# Editing a minibinder against an EthD family reductase

An arginine projects from a helix of the target, an EthD family reductase from Sphingomonas. Nearby, glycines leave the backbone exposed, and an adjacent strand carries a tyrosine. A 94-residue minibinder is modelled with two helices against this site.

Target sequence: MYILTITFANSTGATFDFDYFRNDHLPKIGRAFGPYGLGYASVLRGEEGVDGKAPPYFATVILSFREESGARDALASGDGQALLDDMAAFTNTKPVLQFNTPVA

Starting binder: SEAAEKVRASVEALAEKAEEAREQLQRLIDSGAPLSLEWFELEQQLLFNRLVARSYEDDPDVSEDAKQRFADILEKVNELLETLEEAMAEAAAQ

This is the structural model for those sequences.
């Protein structure tokens, strides 16, 4: 299992259209990345830091792939690059993208 | 065409994932597995597979043959979700 995480840091003026992401962007992810072994996507809304302050991240996306090669190839593909370009439709921020492996 | 090849690849991926989910569900049932994160992860996989398959229902760029294949996958996924829900309820009652 190989996990692509996409984190959106909370900053002044940052916006994220969760309705567009859920209804429009997420199906595009599934269509394009399914053939690369994407199992599911999870989208988290940042509510609050555990210290009671504004959340450090207002959104987190988790993409679970079967294998490392699938995750890397999906992101590098023409459709993967088009999905990155589509981010302007739902956010005015630049996320951090990271590959991860499960520890447990 | 390239577009048609991508749709075919998506059909194949969804069909493969539905069959893998069926096999995993059967293993959980046969083993008498207690309710765990494994059951919930399987549910998430099926719900996501359904979301993707449904996105093709009214897509004007998808052939009727491909739409039928997605509809067949949807039927399988919905049946698996019903079975999963029942099995999770039984596992929770143990």
């Amino acid at each position: 299992m190989y996990i692509l995480t996409i984190t959106f840091a909370n900053s002044t003026g940052a916006t994220f259209d969760f309705d567009y992401f859920r209804n429009d962007h997420l199906p595009k992810i599934g269509r394009a990345f399914g053939p690369y072994g994407l199992g599911y996507a999870s989208v988290l809304r940042g509510e609050e830091g555990v210290d009671g302050k504004a959340p450090p991240y207002f959104a987190t996306v988790i993409l679970s792939f079967r294998e490392e090669s699938g995750a890397r190839d999906a992101l590098a593909s023409g459709d993967g690059q088009a999905l990155l370009d589509d981010m302007a439709a739902f956010t005015n921020t630049k996320p951090v993208l990271q590959f991860n492996t499960p520890v447990a | 065409s390239e577009a048609a090849e991508k749709v075919r690849a998506s059909v194949e991926a969804l069909a493969e994932k539905a069959e893998e989910a069926r096999e995993q569900l059967q293993r959980l049932i046969d083993s008498g597995a207690p309710l765990s994160l494994e059951w919930f992860e399987l549910e998430q996989q099926l719900l996501f597979n359904r979301l993707v398959a449904r996105s093709y229902e009214d897509d004007p760029d998808v052939s009727e043959d491909a739409k039928q294949r997605f509809a067949d996958i949807l039927e399988k996924v919905n049946e698996l979700l019903e079975t999963l829900e029942e099995a999770m309820a039984e596992a929770a009652a143990q």

All structures and outcomes here are computed, by comparing predicted interfaces, and none is measured. Each variant is an edit of the parent sequence, meaning the best binder so far.

## L51V

Binder L51, on helix 2, rests against target L26 and P27. Would the L51V variant be preferred over the parent sequence for engaging the target?

Prediction: No, the parent is expected to bind better, so L51 stays. Valine reaches the same two residues, but binder K6, A9 and A13 each lose a contact. The shorter, branched side chain may shift how the whole binder sits.

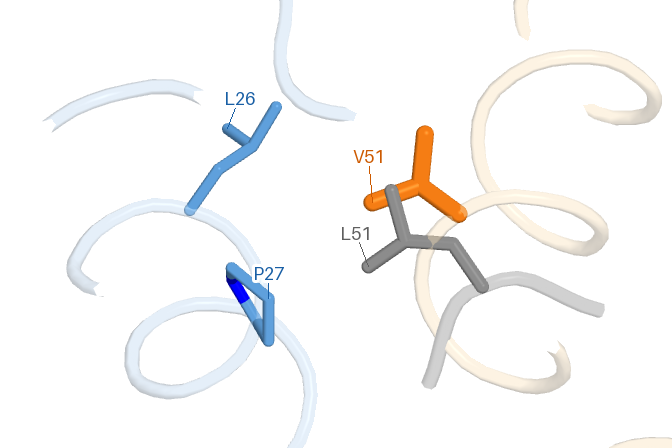
L51V beside target L26 and P27, with the old side chain gray, the new one orange and target residues blue. Dashes in these pictures mark polar contacts in a single prediction; a bond that most other predictions lack is treated as absent in the text.

## F48D

Binder F48, on helix 2, lies among target L26, G30, L38, Y40 and A41. What's the likely effect of F48D?

Prediction: Likely a large loss in binding, so F48 is kept. The variant cannot be reliably placed on the target. Aspartate probably leaves this largely nonpolar patch unfilled and brings a charge that is costly to bury.

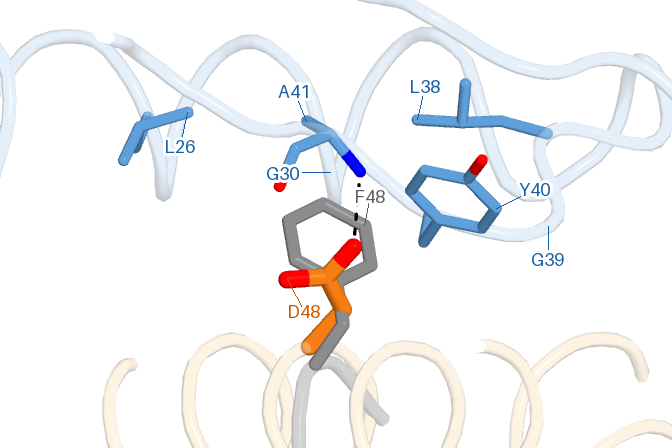
F48D with target L26, G30 and L38 through A41.

## Y56N

Binder Y56, on helix 2, leans on target R31. If you were considering ordering Y56N, should you expect better or worse binding than from the parent sequence?

Prediction: Far worse; computed binding drops steeply, and Y56 remains. No dependable binding arrangement emerges. An aromatic ring offers arginine a broad surface, which the small asparagine presumably cannot replace.

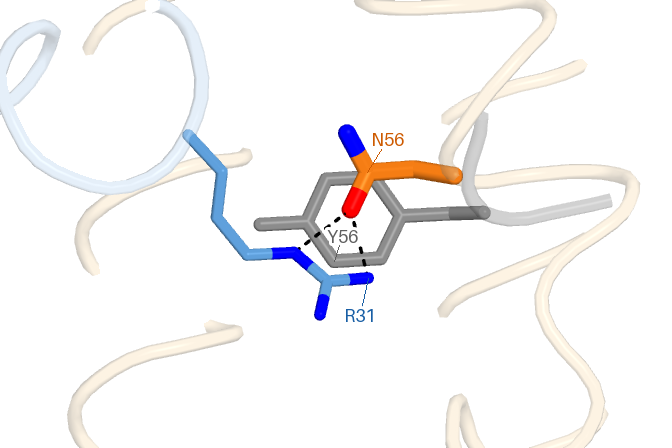
Y56N beside target R31.

## F48Y

The ring of binder F48 spans the target's helix at L26 and G30 and its strand at Y40 and A41. What does F48Y do to predicted affinity?

Prediction: It sharply reduces modelled affinity, and phenylalanine stays. The binder's placement becomes uncertain. Tyrosine adds only a hydroxyl, suggesting that this patch lacks either room or a hydrogen-bond partner for it.

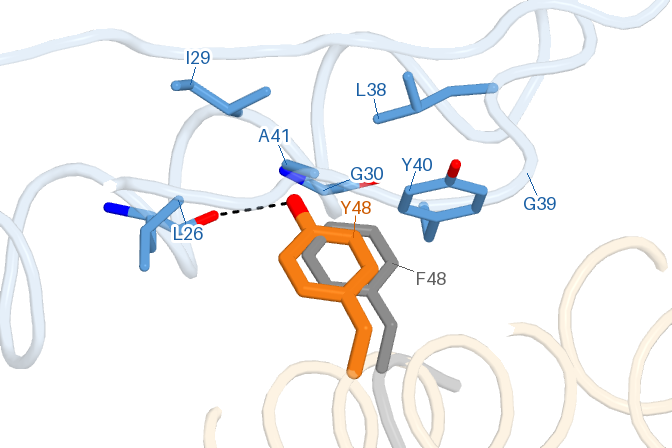
F48Y with target L26, I29, G30 and L38 through A41.

## Q44N

Binder Q44, on helix 2, sits against target Y40. True or false: Q44N strengthens predicted binding.

Prediction: False; computed binding is essentially unchanged, and Q44 is retained. Asparagine, one carbon shorter, only grazes target Y40, so close packing here seems to contribute little.

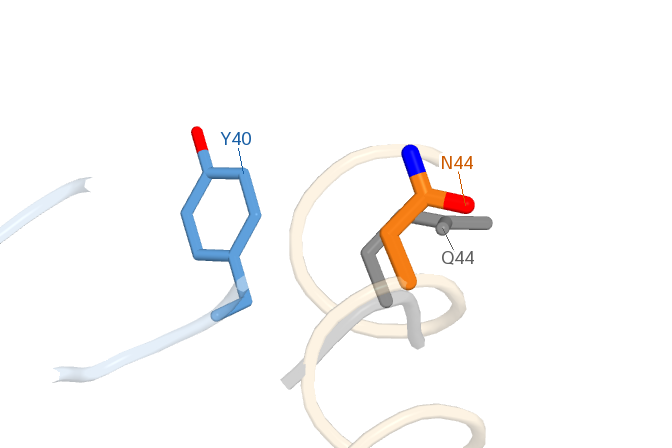
Q44N beside target Y40.

## S10Q

Binder S10, on helix 1, just brushes target R31 and P35. Would the S10Q variant be preferred over the parent sequence?

Prediction: No, the parent is predicted to bind better and is kept. Glutamine hydrogen-bonds to the backbone of target G30, but binder A9 and A13 lose their packing in the target's G34 and P35 region. Fitting the longer side chain may push helix 1 away.

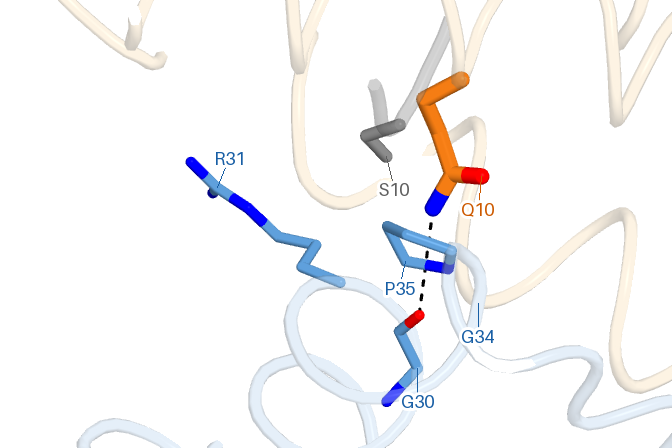
S10Q with target G30, R31, G34 and P35.

## S55A

Binder S55, on helix 2, touches target P27 and hydrogen-bonds to target R31 through both side chain and backbone. What's the likely effect of S55A?

Prediction: Likely a major loss in binding, so S55 stays. The variant has no trustworthy position on the target. Alanine lacks only the hydroxyl, which suggests that this group's bond to the arginine helps anchor the interface.

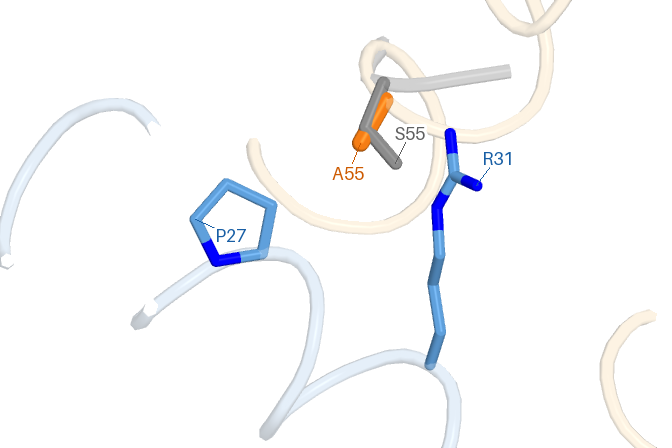
S55A, laid onto the parent's pose, with target P27 and R31.

## A13V

Binder A13, on helix 1, meets target G34 and P35. Before ordering A13V, should you expect it to bind better or worse than the parent sequence?

Prediction: Better; modelled binding improves, and A13V is carried forward. Valine contacts the same pair, although binder A9 loses its packing against target P35. The extra bulk probably covers the glycine and proline surface more fully than alanine does.

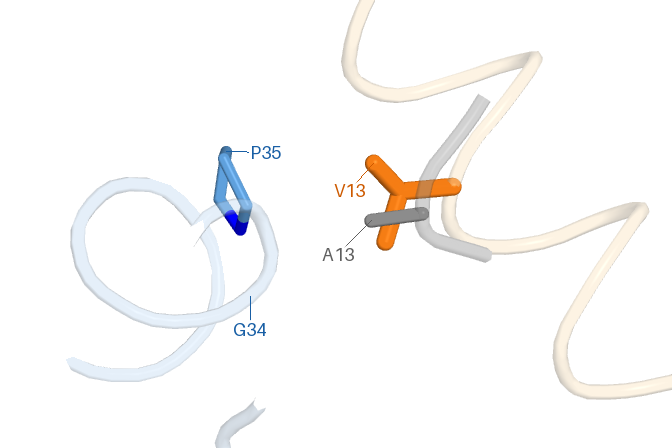
A13V beside target G34 and P35.

## Q45I

Binder Q45, on helix 2, lies against target Y40. What does Q45I do to predicted affinity?

Prediction: It leaves computed affinity about where it was, and Q45 stays. Isoleucine only skims target G39 and Y40, so its nonpolar surface probably finds little to bury.

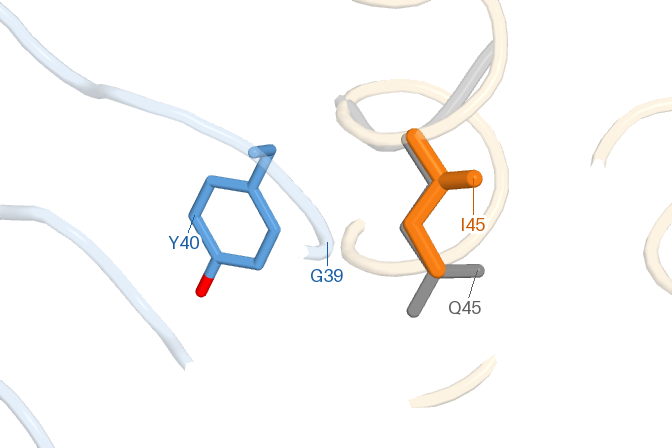
Q45I beside target G39 and Y40.

## E41W

Binder E41, on helix 2, makes only glancing contact with target M1 and Y40. True or false: E41W strengthens predicted binding.

Prediction: False; modelled binding gets much weaker, and E41 is kept. Tryptophan does settle against target Y40, so the contacts do not explain the loss.

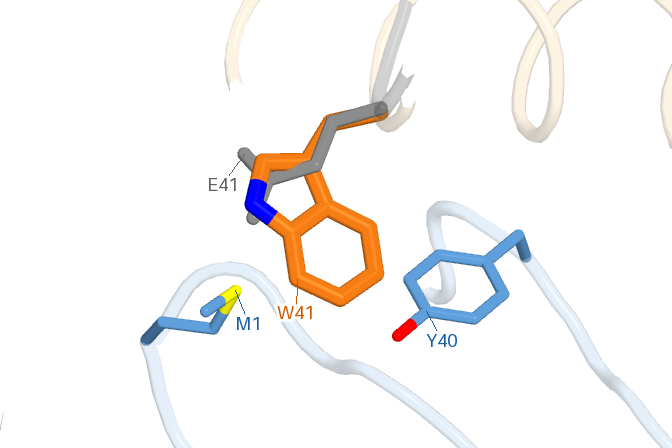
E41W with target M1 and Y40.

## L14Y

Binder L14, on helix 1, has no consistent contact with the target. Would the L14Y variant be preferred over the parent sequence?

Prediction: Yes, it is expected to bind better, and L14Y joins A13V in the parent. Tyrosine lies over target G30 and G34 and hydrogen-bonds to the G30 backbone. Glycines have no side chain to obstruct a ring, and this close fit apparently outweighs two lost contacts: binder F48 with target L26, and binder V52 with target R31.

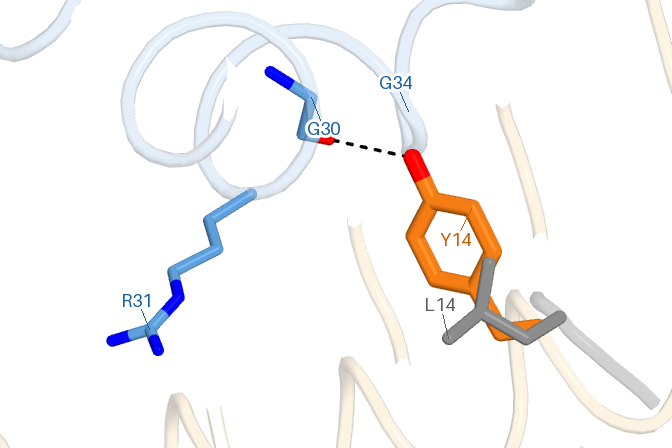
L14Y with target G30, R31 and G34.

## E20R

Binder E20, on helix 1, forms a salt bridge with target R66. What's the likely effect of E20R?

Prediction: Likely no real change in binding, so E20 remains. Two positive charges now sit close together. Water and side-chain flexibility may soften both the original attraction and the new repulsion.

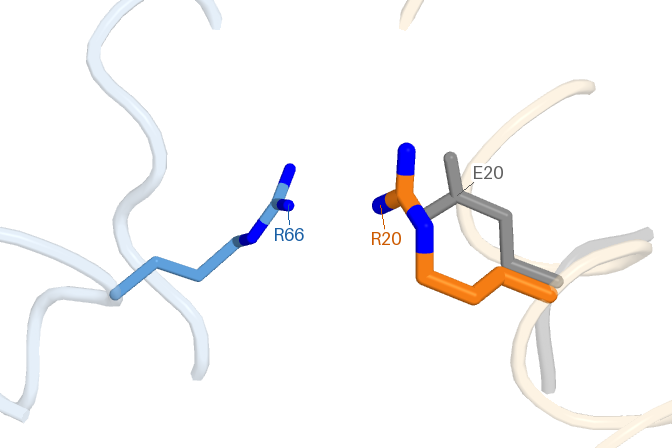
E20R beside target R66.

## V13S

Binder V13, on helix 1, covers target G34 and P35. If you ordered V13S, should you expect better or worse binding than from the parent sequence?

Prediction: Neither; predicted binding is about the same, and V13 stays. Serine still touches target P35 and hydrogen-bonds to the G34 backbone, while binder F48 regains target L26. These gains may offset the loss of valine's bulk.

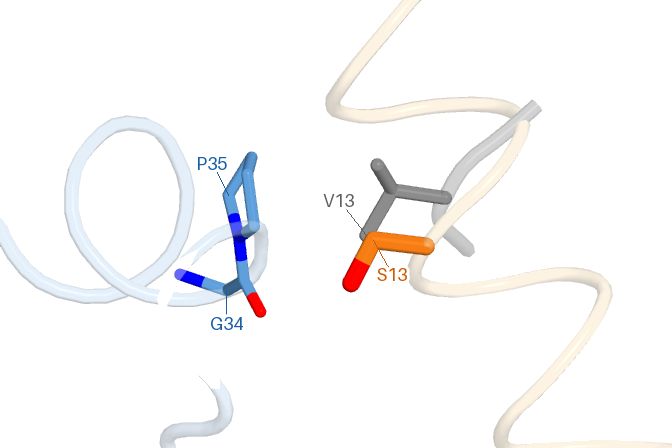
V13S beside target G34 and P35.

## Q45M

In the current parent, binder Q45 on helix 2 rests on target G39. What does Q45M do to predicted affinity?

Prediction: It leaves modelled affinity essentially alone, and Q45 is retained. Methionine contacts target Y40 instead. With isoleucine also neutral, this position seems to gain nothing from a more hydrophobic side chain.

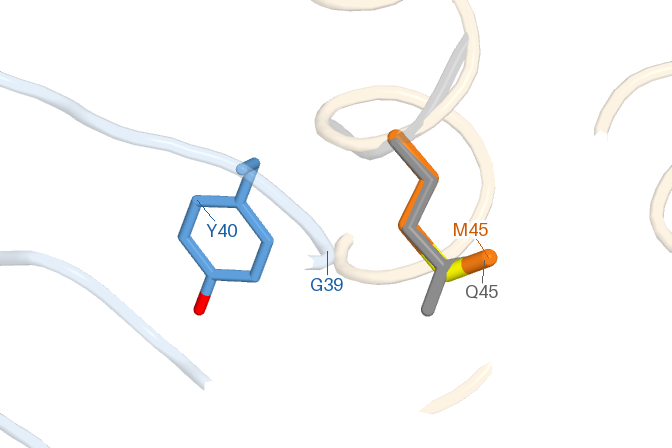
Q45M beside target G39 and Y40.

## S10N

Binder S10, on helix 1, has no persistent target contact in the current parent. True or false: S10N strengthens predicted binding.

Prediction: True, computed binding improves, and S10N is carried forward. Asparagine hydrogen-bonds to the backbone of target R31 with no contacts lost elsewhere. Being shorter than glutamine, it may reach the backbone without displacing helix 1. The comparison is imperfect, since the S10Q variant lacks V13 and Y14.

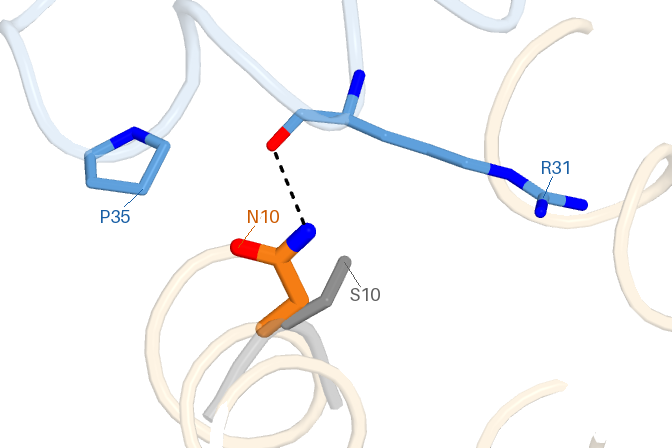
S10N with target R31 and P35.

## K17W

Binder K17, on helix 1, touches target G34 and hydrogen-bonds to the backbone of target G34 and L38. Would the K17W variant be preferred over the parent sequence?

Prediction: No, the parent is expected to bind better, so K17 stays. Tryptophan spreads over target G37, L38, G39 and R66. Binder Q44 gains a hydrogen bond to target S42, while binder Q45 loses target G39. The broader contact apparently cannot make up for lysine's backbone bonds.

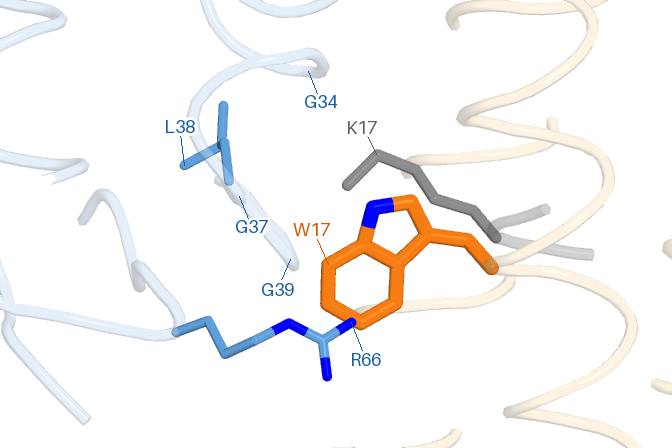
K17W with target G34, G37, L38, G39 and R66.

## S10N/A13V/L14Y

The best design overall is S10N/A13V/L14Y. Its interface is modelled with confidence, and it is predicted to bind far better than the starting binder.

Final sequence: SEAAEKVRANVEVYAEKAEEAREQLQRLIDSGAPLSLEWFELEQQLLFNRLVARSYEDDPDVSEDAKQRFADILEKVNELLETLEEAMAEAAAQ

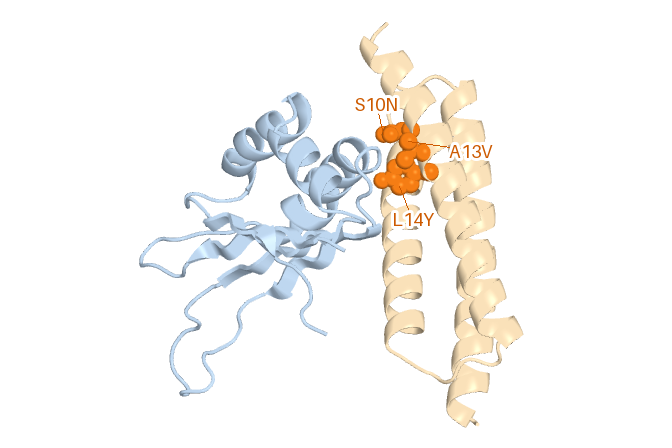
The final complex, with the target pale blue, the binder pale orange and the S10N/A13V/L14Y side chains as orange spheres.

## What this target wants from a binder

On binder helix 2, the predictions favor keeping the anchors: phenylalanine at 48 for the nonpolar patch, leucine at 51 against target L26 and P27, and serine at 55 with tyrosine at 56 around target R31. Binder D59 also pairs with that arginine, though no variant tests it.

On helix 1, they favor side chains that fit the target's exposed backbone from G30 to L38: a short amide at binder position 10, valine or serine at 13, tyrosine at 14 and lysine at 17. Binder positions 20, 44 and 45 tolerate the edits tried, without benefit.

The predictions argue against adding charge or a hydroxyl at binder position 48, trimming 51, 55 or 56, and placing glutamine at 10 or tryptophan at 17 or 41.